Student: A tryptophan sits beside a tyrosine and two phenylalanines at this site on a DUF7674 domain-containing protein from Weeksellaceae. How does a 76-residue minibinder meet it?

Target: MMKVQMQTINQKIAVEYLKFFYPPLRNEITQLSVQDNFAGVIQATINYLKDLLQESKINIIAHHIKLMDWIYRNGNSYVRTVIENLFVRSFESFKKHAKIQHWKLLYQYMPVSFQIIYNEQQKQDQMYFGK

Starting binder: MRFTQEETEALIKAVKALKALSDTGSPEDRRAKADLRRWLAEAMIRDEENIVEAAIEHARRKGYERVLEVIEEALR

Predicted starting complex, target first:
């Protein structure tokens, strides 16, 4: 009988990938990880992508969104929850601050999983806050 | 897509080895590392299988000798 053991990405594994794929953030991510602050690590990635938005580097942002989706799809429930509630939630800020054509491109490039989560968040916000 | 435990361990070992390389590398080694980072990211985005083996083959084809050494040593 063959034993198949599936591995999911926990927060420690996610941090290793994020330090690798976000070289400018290596020291900040390391400090936050030492403090067991995974939410802070995700927020640091969001802040970095907002800086890229100010430089109109849309393709690079989309690349990082797809990488986060890879972490999300392979993540445990905690990793997925933090990504949904912080990373995907932040897309409203990207929509607010991006030129309309840049937002359309970002949304087009966004993985379907994140589009679904984002749209559900917007629907719930409209129901609760009248947006 | 799901990784086995062995696949995940190999990928993490390779990633850790590549992160460590950047502090001592020549400009050529730093460019090789950046290229391999991009290669790995794209393989992950596409849900490719055997990502570590593909990365090793890419490094070998490009002649990234130092990068290849660190990855192979980490996987021993």

Tutor: The binder lays its first two helices across those target residues, W70, Y17, F20 and F21. Every structure and binding outcome here is a computational prediction, with nothing measured.

Student: The starting binder is the current lead. Should D to G at position 47 be avoided?

Tutor: Here, yes: predicted binding drops sharply. Binder D47, in a loop, forms a salt bridge with target R73, and the mutant has no reliable pose. Losing that link, or loosening the loop, may be more than this particular design can absorb.

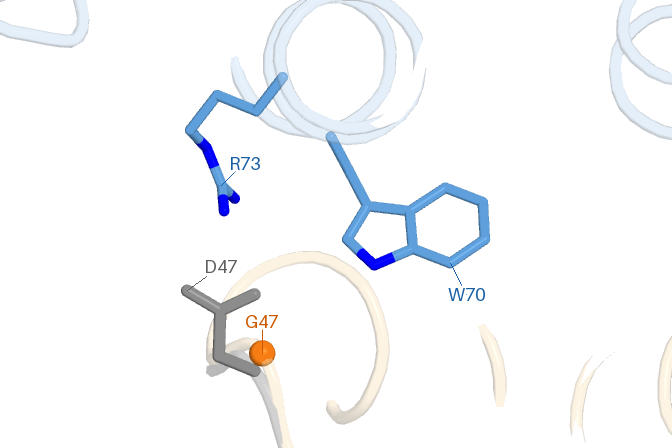
D to G at position 47, overlaid on the earlier pose, with the old side chain gray, the new residue orange, and target W70 and R73 blue. The close-ups each come from a single predicted structure, whose polar contacts are dashed; a bond that most other predictions lack is treated as absent in the text.

Student: Q to R at position 5 with I to W at position 45: good idea or bad?

Tutor: Bad; modelled binding falls steeply. Binder Q5 makes a backbone hydrogen bond with target Q5, while I45 rests against target H63, K66 and L67. The mutant cannot be placed confidently. Tryptophan may be too bulky, but either mutation could be responsible.

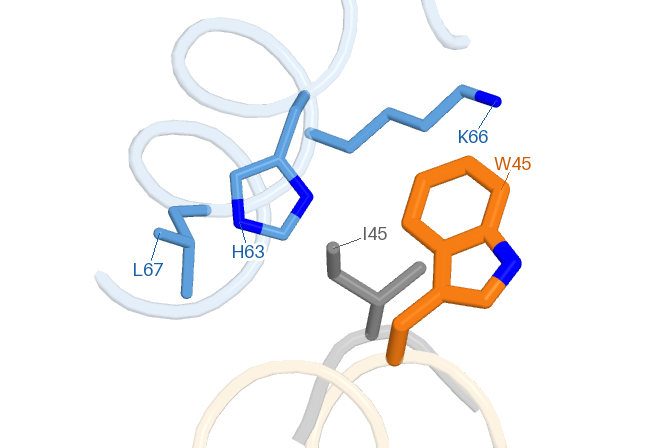
I to W at position 45, overlaid on the earlier pose, beside target H63, K66 and L67.

Student: Would K to H at position 16 make a stronger or weaker binder?

Tutor: Weaker, by prediction. Both side chains lie against target E16 from helix 1, though mostly uncharged histidine may suit that acid less well. Binder K33 also ends up near target R26, another positive charge, and binder K19 stops packing against target K19.

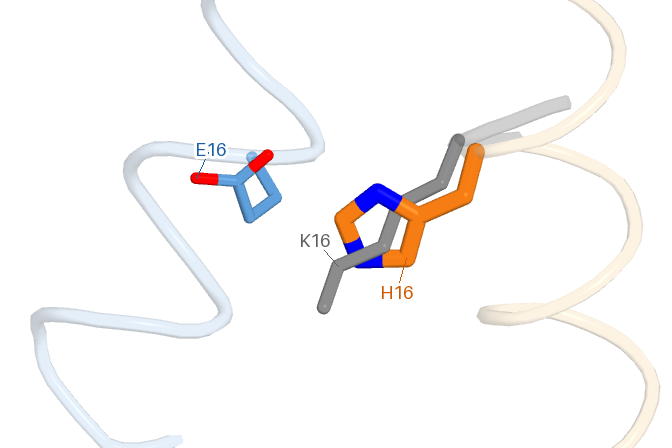
K to H at position 16, beside target E16.

Student: Does binding survive L to V at position 11 intact?

Tutor: No, it is predicted to weaken greatly. Binder L11 nestles against target Y17 and W70, and with valine no convincing complex emerges. The shorter, branched side chain probably cannot reach both rings, and it favors helices less.

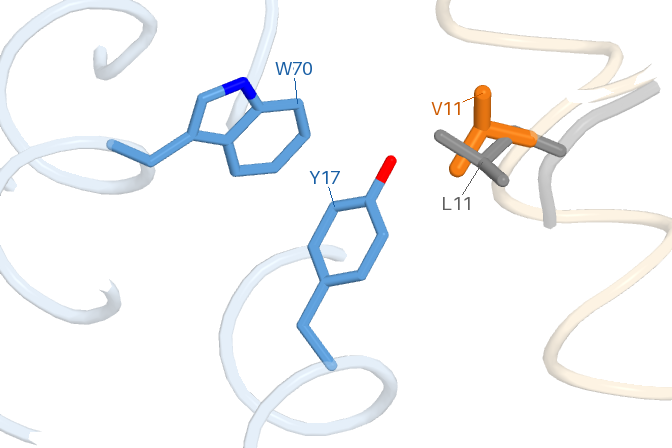
L to V at position 11, beside target Y17 and W70.

Student: Should K to M at position 19 be avoided?

Tutor: No, it boosts predicted binding and becomes the current lead. Binder K19 forms a salt bridge with target E16 but sits close to the target's own K19. Methionine gives up the bridge, keeps touching target K19 and F20, and hydrogen-bonds through its backbone to target R26. Relief from charge repulsion plausibly outweighs the loss.

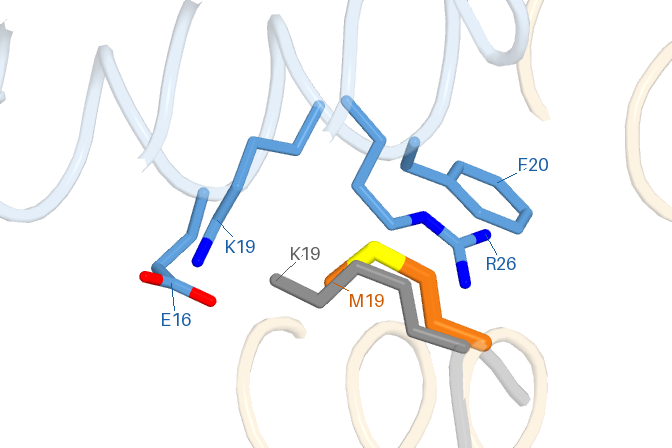
K to M at position 19, among target E16, K19, F20 and R26.

Student: Is R to L at position 37 with M to F at position 44 a good idea?

Tutor: No, expected binding plunges. On helix 2, R37 touches target F20 and hydrogen-bonds to its backbone, while M44 fits among target Y17, F21 and W70. The mutant lacks a dependable pose. Leucine's side chain cannot make that bond, and rigid phenylalanine may crowd the rings, but their effects are not separated.

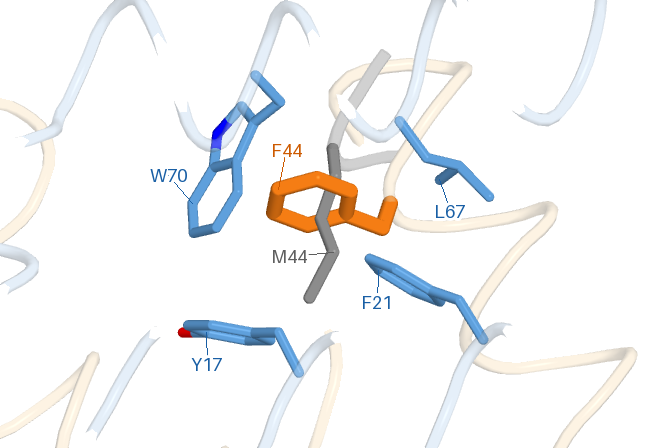
M to F at position 44, among target Y17, F21, L67 and W70.

Student: Stronger or weaker with M to L at position 19 and V to A at position 67?

Tutor: Stronger in the prediction, so both carry forward. L19 keeps methionine's contacts and adds packing against target E16 and R26. Binder position 67, on helix 4, has no consistent target contact either way. Leucine's fit could explain the gain, though no mutant isolates it.

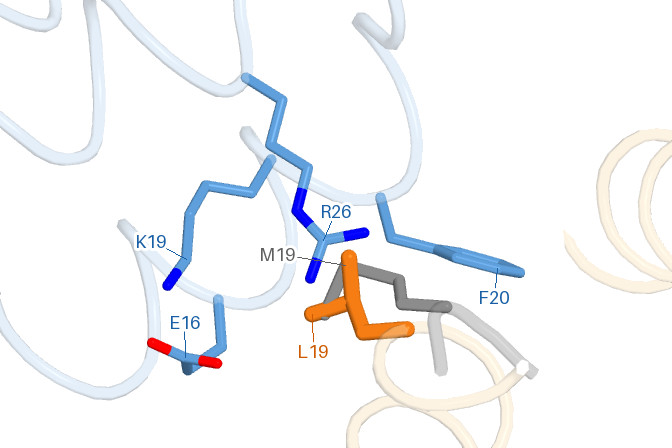
M to L at position 19, among target E16, K19, F20 and R26.

Student: Does binding survive I to V at position 12 with K to V at position 33?

Tutor: Yes, it is predicted to improve, making this the current lead. V12 touches target I13, E16 and Y17, as isoleucine does. V33 only grazes target F20 but removes a positive charge near target R26, which may help. Binder T8 gains hydrogen bonds to target T8 and Y17 and contact with I13, while binder L19 and M44 shed some contacts. Neither mutation can be credited alone.

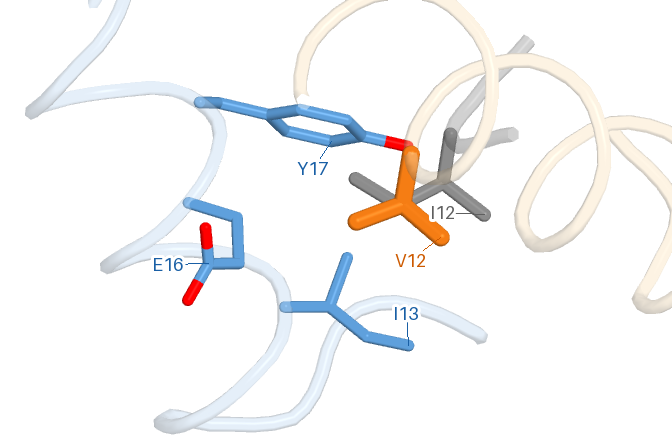
I to V at position 12, beside target I13, E16 and Y17.

Student: Should T to M at position 8 with R to W at position 37 be avoided?

Tutor: Yes, computed binding drops sharply, leaving no trustworthy pose. Methionine lacks the hydroxyl that links binder T8 to target T8, and tryptophan is unlikely to reproduce arginine's bond to the target F20 backbone. Either loss could matter.

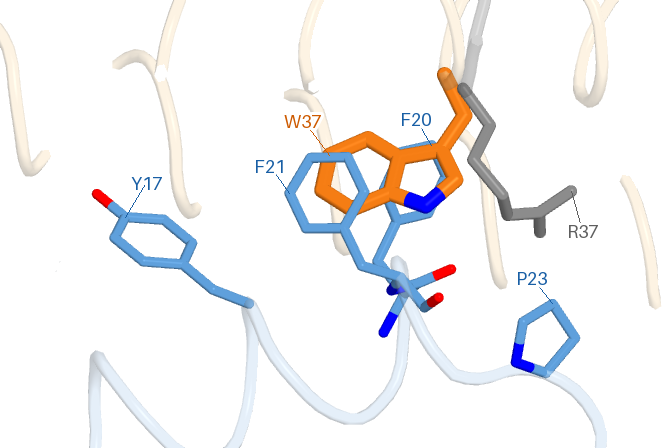
R to W at position 37, overlaid on the earlier pose, near target Y17, F20, F21 and P23.

Student: D to W at position 23: good idea or bad?

Tutor: Neither, really; predicted binding holds steady, and the current lead stays. This helix 1 position trades a salt bridge with target R26 for packing against it. Aromatic rings can lie favorably against arginine, so the exchange may be roughly even.

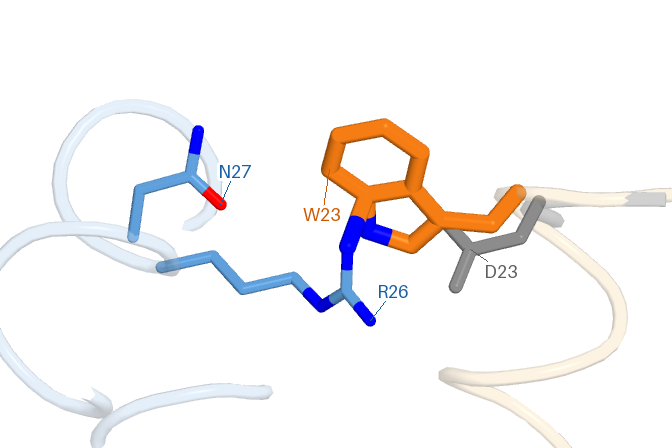
D to W at position 23, beside target R26 and N27.

Student: Would R to E at position 2 give a stronger or weaker binder?

Tutor: Neither; the prediction is comparable, so arginine stays. This loop residue only brushes target V4, and glutamate brushes K3 and V4. Its charge seems to matter little at the interface's edge.

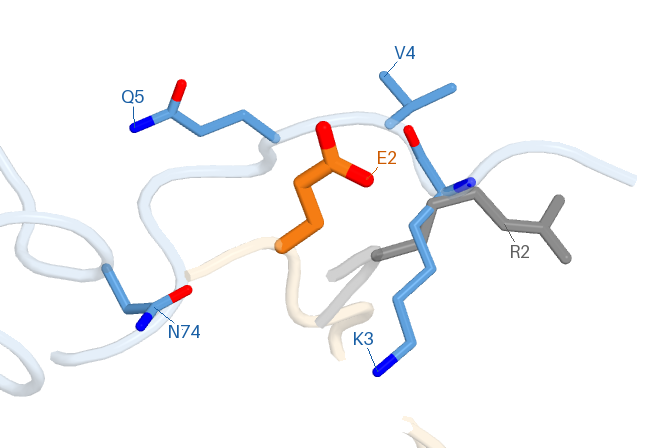
R to E at position 2, near target K3, V4, Q5 and N74.

Student: Does binding survive L to I at position 40 with D to G at position 47?

Tutor: Yes, it is predicted to remain intact, though neither mutation is kept. I40 preserves leucine's contacts with target F20 and F21, while G47 loses the bridge to target R73. So that bridge is dispensable here, despite glycine's cost in the starting binder. Perhaps the intervening mutations, or isoleucine itself, compensate.

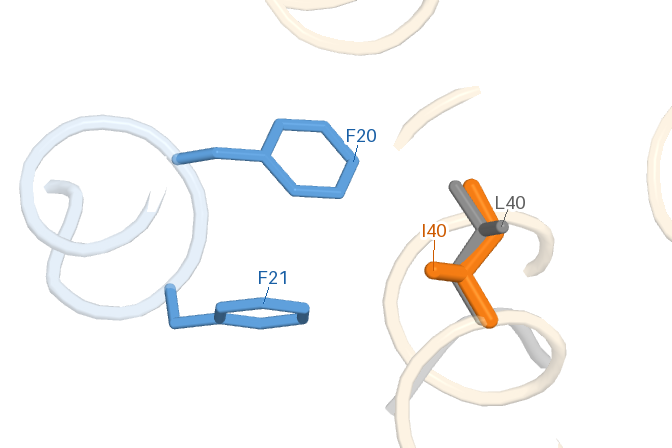
L to I at position 40, beside target F20 and F21.

Student: Should L to S at position 40 with D to Y at position 47 be avoided?

Tutor: Yes, modelled binding drops. S40 touches target F21 but loses F20, and binder V15 loses target Y17. Y47 replaces the salt bridge with hydrogen bonds to target D69 and R73 and packing against W70 and R73. Small, polar serine may cover the phenylalanines poorly, although tyrosine could share the blame.

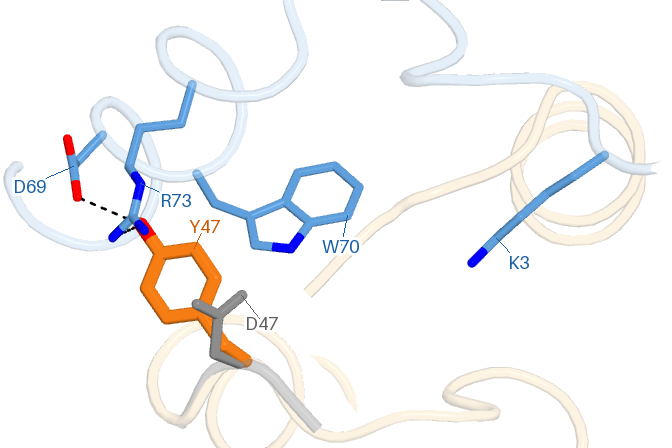
D to Y at position 47, near target K3, D69, W70 and R73.

Student: Is R to Y at position 37 a good idea or a bad one?

Tutor: Bad; predicted affinity falls a long way. Tyrosine still touches target F20 and F21 but loses P23 and the bond to F20's backbone. Binder L40 and A41 also lose target F21, and binder T8 its bond to Y17. Arginine's reach and hydrogen bonding apparently help seat helix 2, consistent with the leucine and tryptophan mutants.

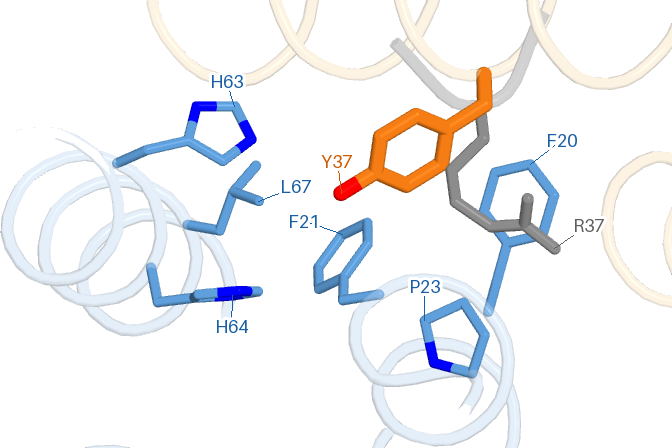
R to Y at position 37, near target F20, F21, P23 and L67.

Student: Stronger or weaker with L to F at position 18 and S to T at position 22?

Tutor: Neither; expected binding is similar, and the current lead stands. Both leucine and phenylalanine rest on target F20, and both serine and threonine just skim target R26. Binder L40 loses its F20 contact, with no evident net cost.

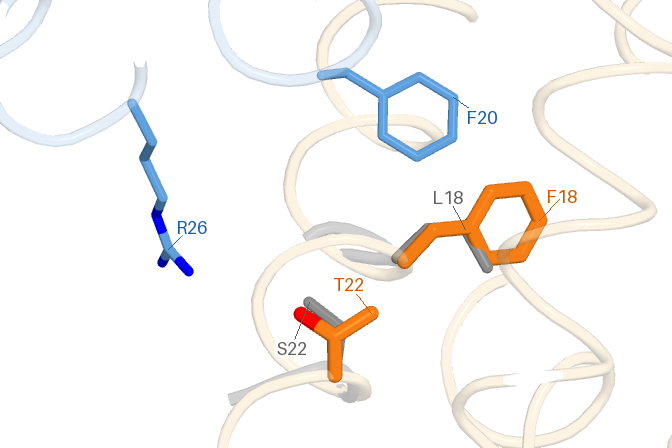
L to F at position 18 and S to T at position 22, beside target F20 and R26.

Student: Does binding survive V to A at position 12 intact?

Tutor: Yes, by prediction, though valine stays. Alanine scarcely reaches target I13, E16 and Y17, all of which valine touches, while binder T8 gains contact with target I9. Bulk here seems optional.

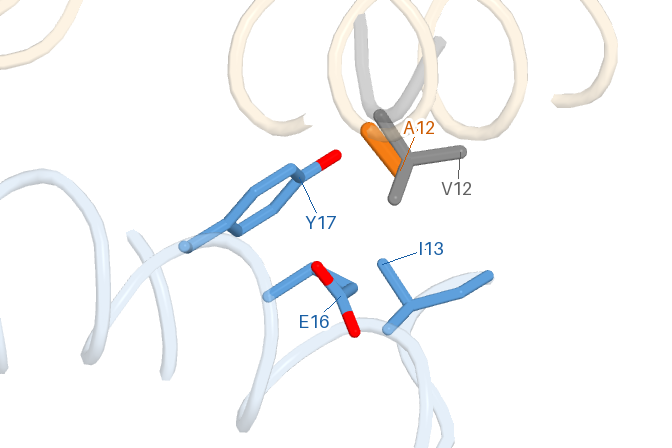
V to A at position 12, beside target I13, E16 and Y17.

Student: Which design comes out best?

Tutor: The one with I to V at position 12, K to L at position 19, K to V at position 33 and V to A at position 67. It is predicted to bind far better than the start, with a confidently modelled interface.

Its sequence: MRFTQEETEALVKAVKALLALSDTGSPEDRRAVADLRRWLAEAMIRDEENIVEAAIEHARRKGYERALEVIEEALR

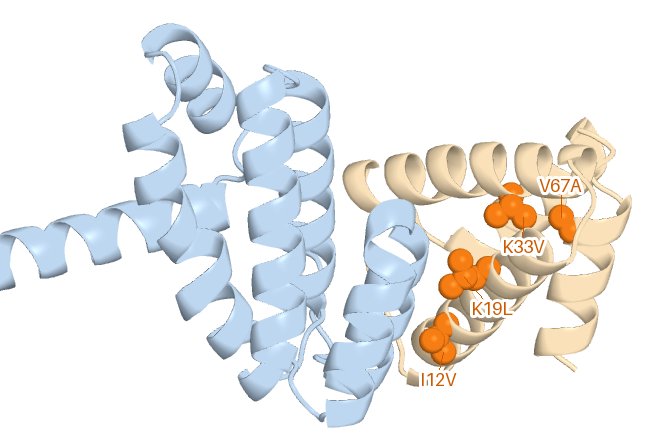
The final complex, with the target pale blue, the binder pale orange, and side chains that differ from the start as orange spheres.

Student: So what does this target want from a binder?

Tutor: The predictions favor hydrophobic cover for target Y17, F20, F21 and W70, supplied by binder F3, L11, V15, L18, L40, A41 and M44, with I45 alongside. They favor leucine over valine at 11, and arginine at 37 to reach the target F20 backbone. Binder T8 adds hydrogen bonds, while the value of D47 depends on the surrounding design.

Near target K19 and R26, they prefer uncharged, hydrophobic residues to lysine, clearly at binder position 19 and possibly at 33. Positions 2, 12, 18, 22 and 23 tolerate the changes tried. The predictions argue against histidine at 16 and tyrosine at 37 and, on the less certain evidence of paired mutations, against serine at 40 or bulky aromatics at 44 and 45.